Scientist: The target is a methyltransferase FkbM domain-containing protein from Cyanophyceae, possibly just one domain of it.

Target sequence: MPLTRIVPQGISYPYDIKRIAKNRKIKTIFDVGANIGQTSRFLNWHFPQAEIFAFEPINETFKTLQKNTHYLNKIQCFHSALGSHESEKLIYIREDSELNTLIEPSELPSNFKKTETVKITTIDTIAKKHQLTSIDILKMDVQGYELEVIYGAEFYVKNNLINFIYAEIDFDEHNKECQDFGELNKFLVKNNFKFSGFYEVFRWGENKRYFGFCNALFVNCNL

Starting minibinder sequence: DYVEEVRELLEKGMVEAALFVAMMEMEKIIFNLDDEKEKEGIELMREVADKGDEEIREMVKDFIR

Structure prediction before any mutation:
Amino acid sequence: MPLTRIVPQGISYPYDIKRIAKNRKIKTIFDVGANIGQTSRFLNWHFPQAEIFAFEPINETFKTLQKNTHYLNKIQCFHSALGSHESEKLIYIREDSELNTLIEPSELPSNFKKTETVKITTIDTIAKKHQLTSIDILKMDVQGYELEVIYGAEFYVKNNLINFIYAEIDFDEHNKECQDFGELNKFLVKNNFKFSGFYEVFRWGENKRYFGFCNALFVNCNL
Amino acid sequence: DYVEEVRELLEKGMVEAALFVAMMEMEKIIFNLDDEKEKEGIELMREVADKGDEEIREMVKDFIR
């Protein structure tokens, strides 16, 4: 395989997905927590024929997402979060947009800026509306809301219609603003996925001595 | 400067290593939404492909179209 000869396994998740998928084409991608469009543009570069559904609930961030992706006809932007059911939720906006979360804090954060009401829909609702036969890549970076997103995909999970899940995680079950790996892995193994590997490790502290967070790839066993 | 590194590898005849460096840096450039560097990176990937065999040229074709 030409690409596998150049980029070793474990280095870049899009190349590993291509390797695992072999002859299966990647046609549909969900970028959940799309922020300003970095991941959507990155995945568009790796999978230029794939339709990308990008979800960003925060109004100011969503406007920037649209600006950064408007010229790419394969990327469609949705001004909404994804969760377990149709609803609206109050979100606490912080000075750094990467720290905003749908997980309700027990106290107001020290860097609190304002509140915003955001719309929540489900993967099942969006995917059925667009008549998607599958979701090839579900990419999630929603600051601890990842399982809620998956719960909203009951039909697509039950029917093995999601092929790859890529989610930001850590190993601190007390950190409610990042998805715990153990909890996510336990749920996905029960639902016909198998853990494939860790990617994009962020480290912190003196000489980057401490683990912070990374991303986990899961593969549907029916592939 | 990764451009200099890629060209040094090409001068040594290490086309696959040069391609690896160029492809990995291209991922960072695209993720950071740097359109100017994206154009430069595509040109560099063409330069690497021109020094490669047919398999390498086919490999990069979809990334430099």

All structures and effects on binding here come from computation, not experiment.

The first round edits the binder with I30→G/M59→R. What happens?

Colleague: It is predicted to bind far worse, and no reliable complex emerges. Originally I30, in helix 2, rests against the target's W45, while M59, in helix 4, meets its P2, L3 and I6. Glycine removes a side chain and can loosen a helix, and arginine brings charge to a nonpolar patch. Either could be responsible.

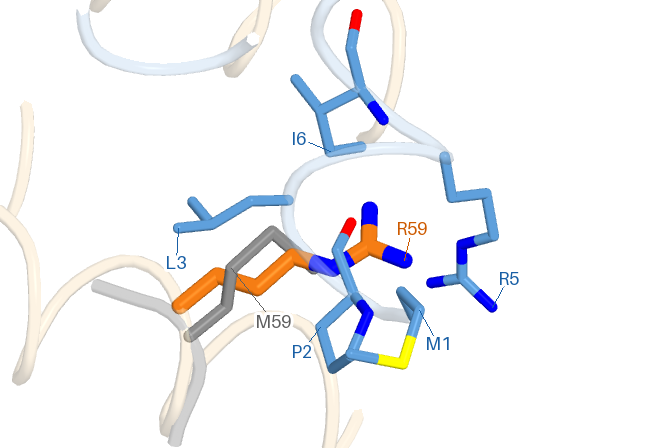
M59→R laid onto the earlier design's pose near target M1, P2, L3, R5 and I6, with the old side chain gray, the new one orange and target residues blue. Dashes in these pictures mark polar contacts in a single prediction; the description keeps to bonds found in a majority of the models.

Scientist: What about I30→M/E55→Y?

Colleague: Predicted binding is worse. M30 keeps the target's W45 and reaches R41, but tyrosine at binder position 55, in helix 4, trades a salt bridge with the target's R5 for contact with P2. The binder's D35 also loses its salt bridge to target R41. The lost charge pairs plausibly outweigh the added packing.

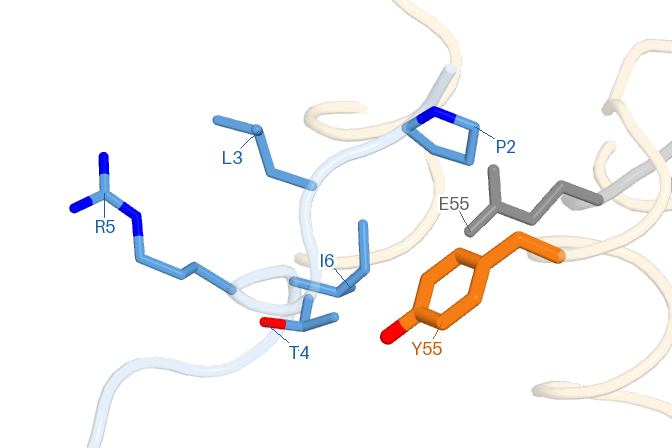
E55→Y near target P2, L3, T4, R5 and I6.

Scientist: And I30→V/F31→M?

Colleague: The prediction is about level, so we keep the starting design. V30 still meets the target's W45 and adds R41 and F42. Next to it in helix 2, M31 lies against the target's Q38 and F42, as phenylalanine did. Both edits stay hydrophobic, which may be why they are tolerated.

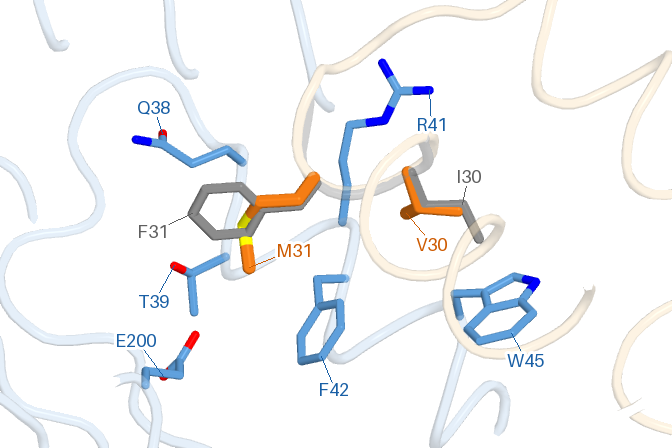
I30→V/F31→M near target Q38, T39, R41, F42 and W45.

Scientist: Suppose the pair is I30→V/L33→A.

Colleague: That is predicted to bind worse. V30 retains the target's W45. But L33, in the binder's loop after helix 2, nestles against the target's I36, Q38 and R41, whereas alanine only grazes R41. Since valine was tolerated in the previous round, I suspect the shortened loop residue.

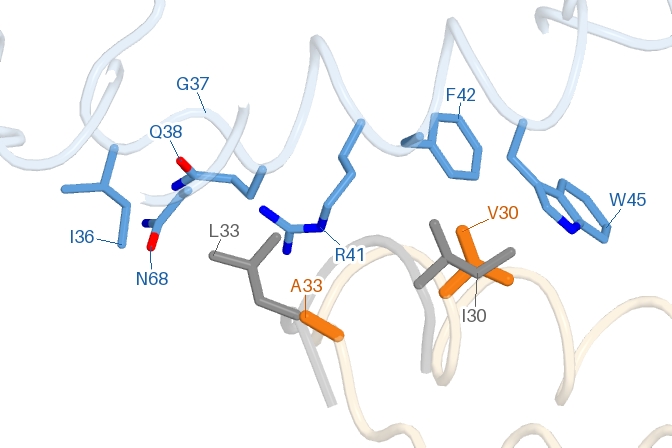
I30→V/L33→A near target I36, Q38, R41, F42 and W45.

Scientist: How does E27→R/E38→D fare?

Colleague: Far worse in predicted binding, with no dependable placement on the target. The binder's E27, in helix 2, normally hydrogen-bonds to the target's S12 and H46 and lies against F42. Its E38, in helix 3, forms a salt bridge with target R41. Arginine cannot accept hydrogen bonds as glutamate does, and aspartate has less reach, so both sites may suffer.

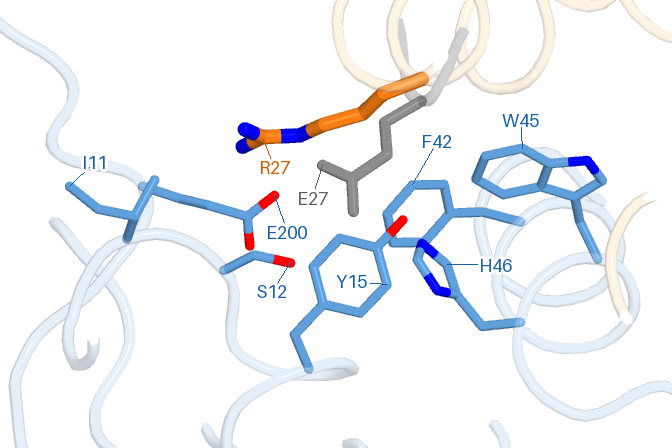
E27→R near target S12, Y15, F42, W45 and H46.

Scientist: What comes of I30→V/F63→Y?

Colleague: It is predicted to bind better and becomes the best design so far. V30 keeps the target's W45. The binder's F63, in helix 4, met only that tryptophan, but tyrosine also contacts the target's Y15 and H46 and hydrogen-bonds to K18 and H46. A ring tipped with a hydroxyl seems to suit this mixed aromatic and polar site, though the two edits are not separated.

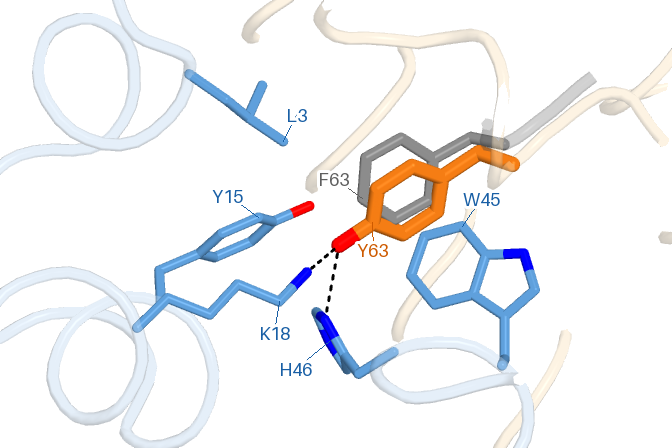
F63→Y near target L3, Y15, K18, W45 and H46.

Scientist: From there, what does E27→R/Y63→W do?

Colleague: Predicted binding drops sharply, and the complex cannot be modelled with confidence. Both original side chains hydrogen-bond to the target's H46, so its partners are replaced together. Tryptophan is bulkier and lacks the hydroxyl, but E27→R also featured in an earlier large loss, so I cannot single out W63.

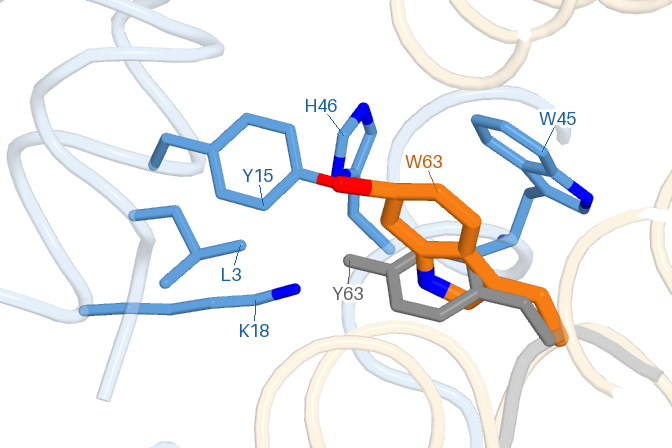
Y63→W near target L3, Y15, K18, W45 and H46.

Scientist: How about F31→Y/I56→L?

Colleague: Binding is expected to stay about the same, and neither edit is kept. Y31 covers the target's Q38, T39 and F42, just as phenylalanine does in the best design so far. Binder position 56, in helix 4, goes from no lasting contact to brushing the target's R5.

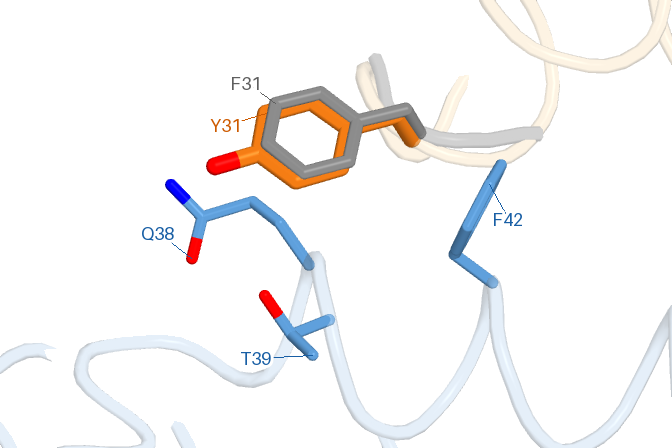
F31→Y near target Q38, T39 and F42.

Scientist: And F31→Y/V60→L?

Colleague: Again the prediction hardly moves, so nothing carries forward. Y31 keeps the target's Q38 and F42 but misses T39. Binder position 60, in helix 4, makes no stable target contact with either side chain. Elsewhere, the binder's M45 gains the target's W45, while its M59 loses target I6.

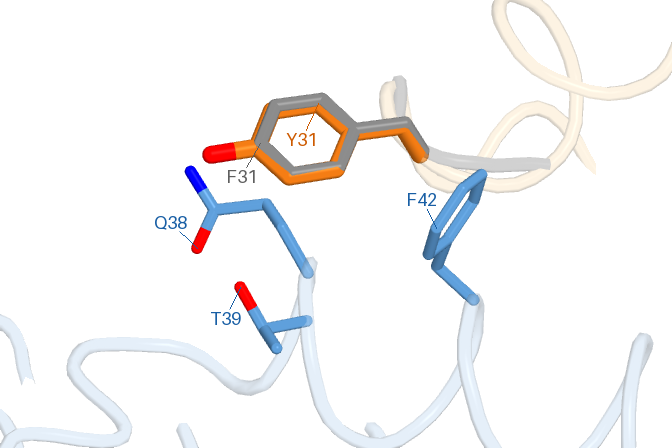
F31→Y beside target Q38, T39 and F42.

Scientist: What does E11→D/F31→Y give?

Colleague: No real change in predicted binding, and the best design so far stands. Binder position 11, in helix 1, has no persistent target contact before or after. Y31 meets the target's Q38, T39 and F42 as phenylalanine does, so its hydroxyl appears to add little.

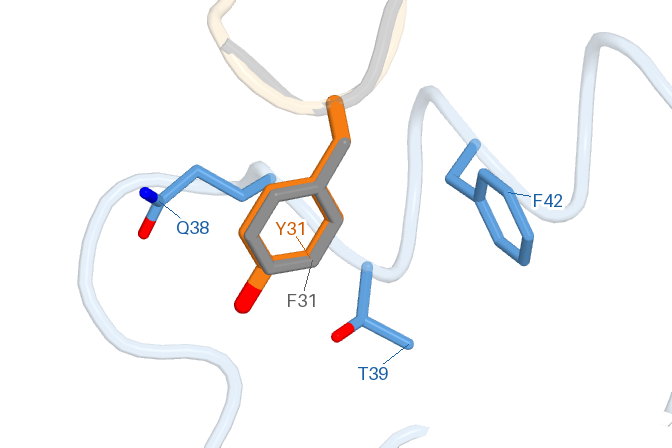
F31→Y with target Q38, T39 and F42.

Scientist: What happens with L19→A/M26→K?

Colleague: The design is predicted to bind much worse. Both positions are in helix 2 and keep their partners, the target's I6 for A19 and W45 for K26. However, alanine offers less nonpolar surface, and lysine puts a charge where methionine had none. Other contacts shift too: the binder's M24, L33 and M59 lose the target's Y15, I36 and P2, respectively, despite some gains around target V7 and I11. Keeping a contact need not preserve its quality.

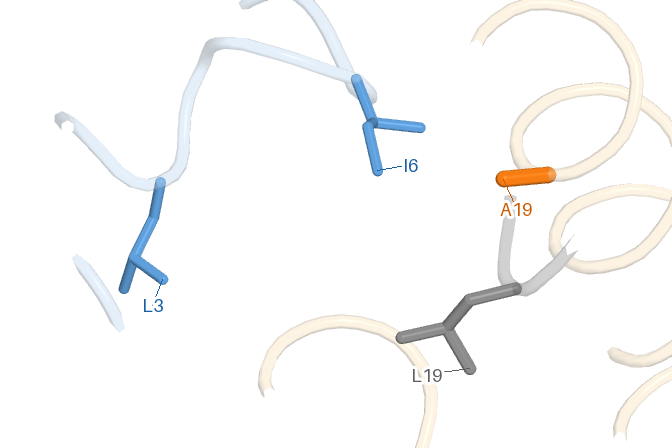
L19→A near target L3 and I6.

Scientist: And A22→L/F31→Y?

Colleague: This pair is predicted to bind better, and both edits enter the best design so far. The contacts do not explain it. Binder position 22, in helix 2, has no steady partner on the target either way, Y31 keeps the target's Q38, T39 and F42, and the binder's M59 loses target P2. Since the other F31→Y pairs were neutral, L22 may be helping, perhaps through the binder's own packing.

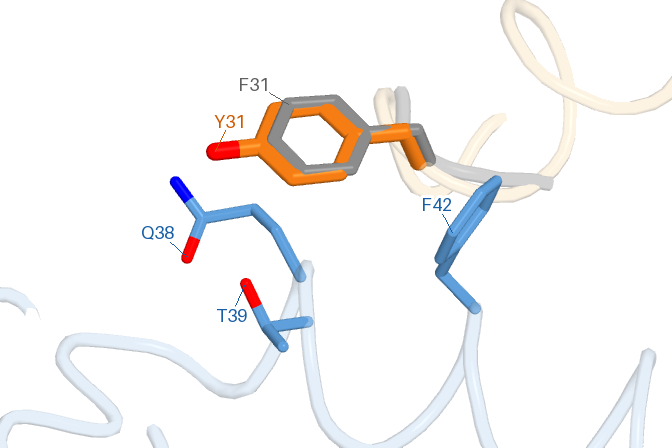
F31→Y alongside target Q38, T39 and F42.

Scientist: What about Y31→F/M59→R?

Colleague: Here the predicted binding is worse. F31 keeps the same target neighbors and adds a backbone hydrogen bond with Q38. R59 gives up methionine's packing against the target's M1, L3 and I6 for a hydrogen bond to the M1 backbone. The binder's E16 loses its salt bridge to target R5, and both E16 and L19 lose target I6. With either ring tolerated at 31, arginine is the likelier cause.

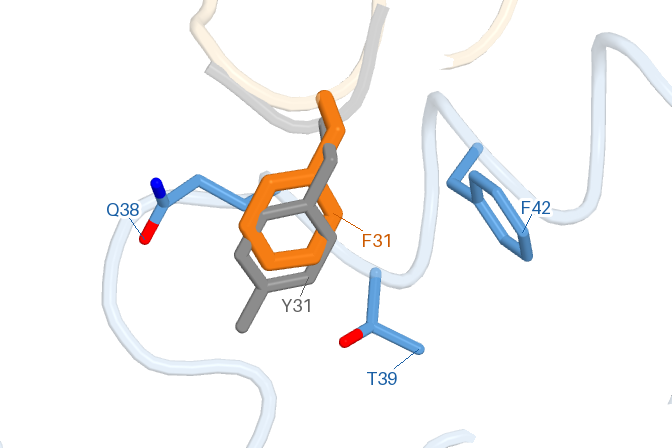
Y31→F near target Q38, T39 and F42.

Scientist: How does M59→A/V60→L come out?

Colleague: Better binding is predicted, making this the best design so far. A59 sits against the target's M1, P2 and L3, gaining P2 and giving up I6. The binder's L19 and Y63 now reach target L3, although Y63 loses its packing with target Y15 and H46. L60 still has no stable target contact. A smaller residue at 59 may let the target's N-terminus settle closer, but L60 could contribute indirectly.

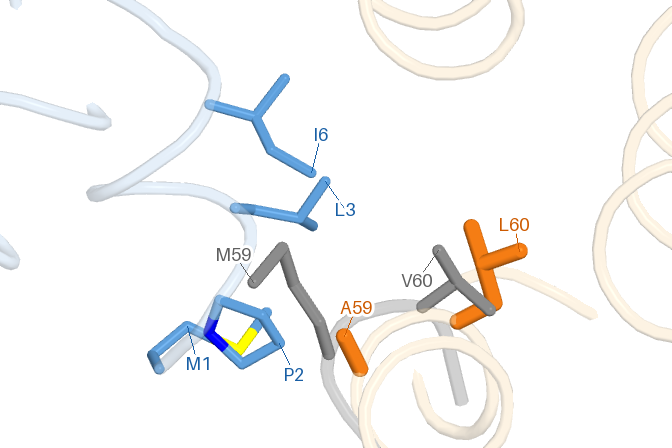
M59→A/V60→L near target M1, P2, L3 and I6.

Scientist: And E38→D/A59→M?

Colleague: That brings a large fall in predicted binding. D38 only skims the target's R41, losing glutamate's salt bridge, presumably because it is shorter. M59 meets the target's L3 but loses M1 and P2. Methionine served in earlier designs, which casts suspicion on aspartate, though both edits may cost something.

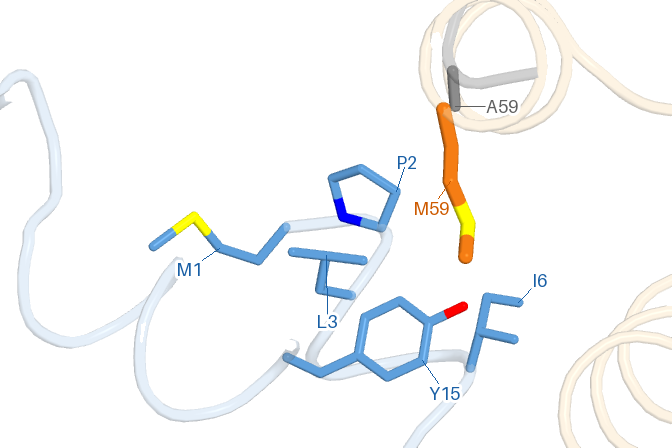
A59→M near target M1, P2, L3, I6 and Y15.

Scientist: What is the effect of F20→N/E27→Y?

Colleague: It is predicted to bind far worse. The binder's F20, in helix 2, spans the target's I6, V7 and P8, while the smaller, polar asparagine retains only I6. Y27 keeps the hydrogen bond to target S12 and spreads onto Y15 and W45, but loses the bond to H46. The binder's M24 also loses target V7 and Y15. The extra aromatic contact apparently cannot compensate.

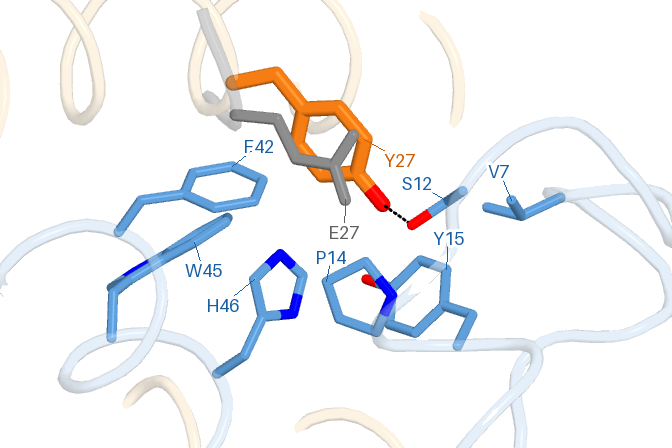
E27→Y near target S12, Y15, F42, W45 and H46.

Scientist: How about V30→W/R65→H?

Colleague: Much worse binding is predicted. W30 still meets the target's W45, but the binder's Y31 loses target T39 and F42, and its Y63 loses the hydrogen bond to target H46. At the binder's C-terminus, histidine drops arginine's faint contacts with the target's N44, W45 and L72. Because those were marginal, crowding by tryptophan seems the more plausible cause.

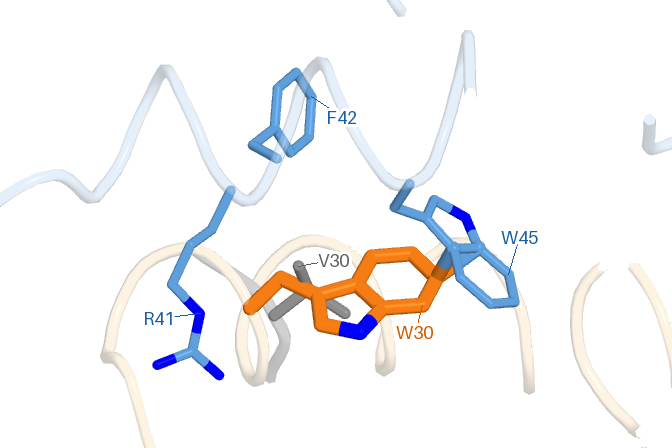
V30→W near target R41, F42 and W45.

Scientist: Which design is best overall?

Colleague: The one carrying A22→L/I30→V/F31→Y/M59→A/V60→L/F63→Y. It is predicted to bind far better than the start, with a confidently modelled interface.

Final sequence: DYVEEVRELLEKGMVEAALFVLMMEMEKIVYNLDDEKEKEGIELMREVADKGDEEIREALKDYIR

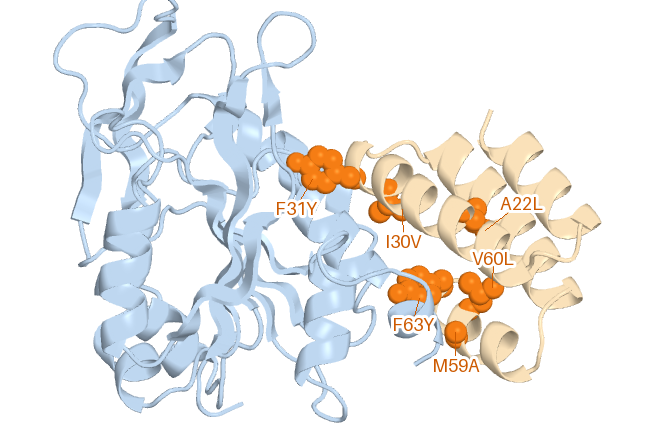
The final complex, with the target pale blue, the binder pale orange and side chains that differ from the start as orange spheres.

Scientist: So what does this target want from a binder?

Colleague: The predictions favor nonpolar packing supported by well-placed polar groups, although the paired edits leave individual contributions uncertain. The target's N-terminal stretch, from M1 to P8, suits the binder's hydrophobic L19, F20, M23 and M24, with a small alanine at 59. The target's W45 is covered by the binder's M23, M26, V30, M45 and Y63. Binder position 30 appears to suit a modest branched side chain, and 31 accepts phenylalanine, tyrosine or methionine against target Q38 and F42. Leucine at 33 reaches target I36, Q38 and R41.

For polar contacts, the predictions favor glutamate at 27 for the target's S12 and H46, and tyrosine at 63 for its K18 and H46. The target's arginines pair with binder acids: R5 with E16 and E55, and R41 with D35 and E38.

They argue against positive charge at binder positions 26, 27 and 59, glycine or tryptophan at 30, tyrosine at 27 or 55, and shorter side chains at 19, 20, 33 and 38.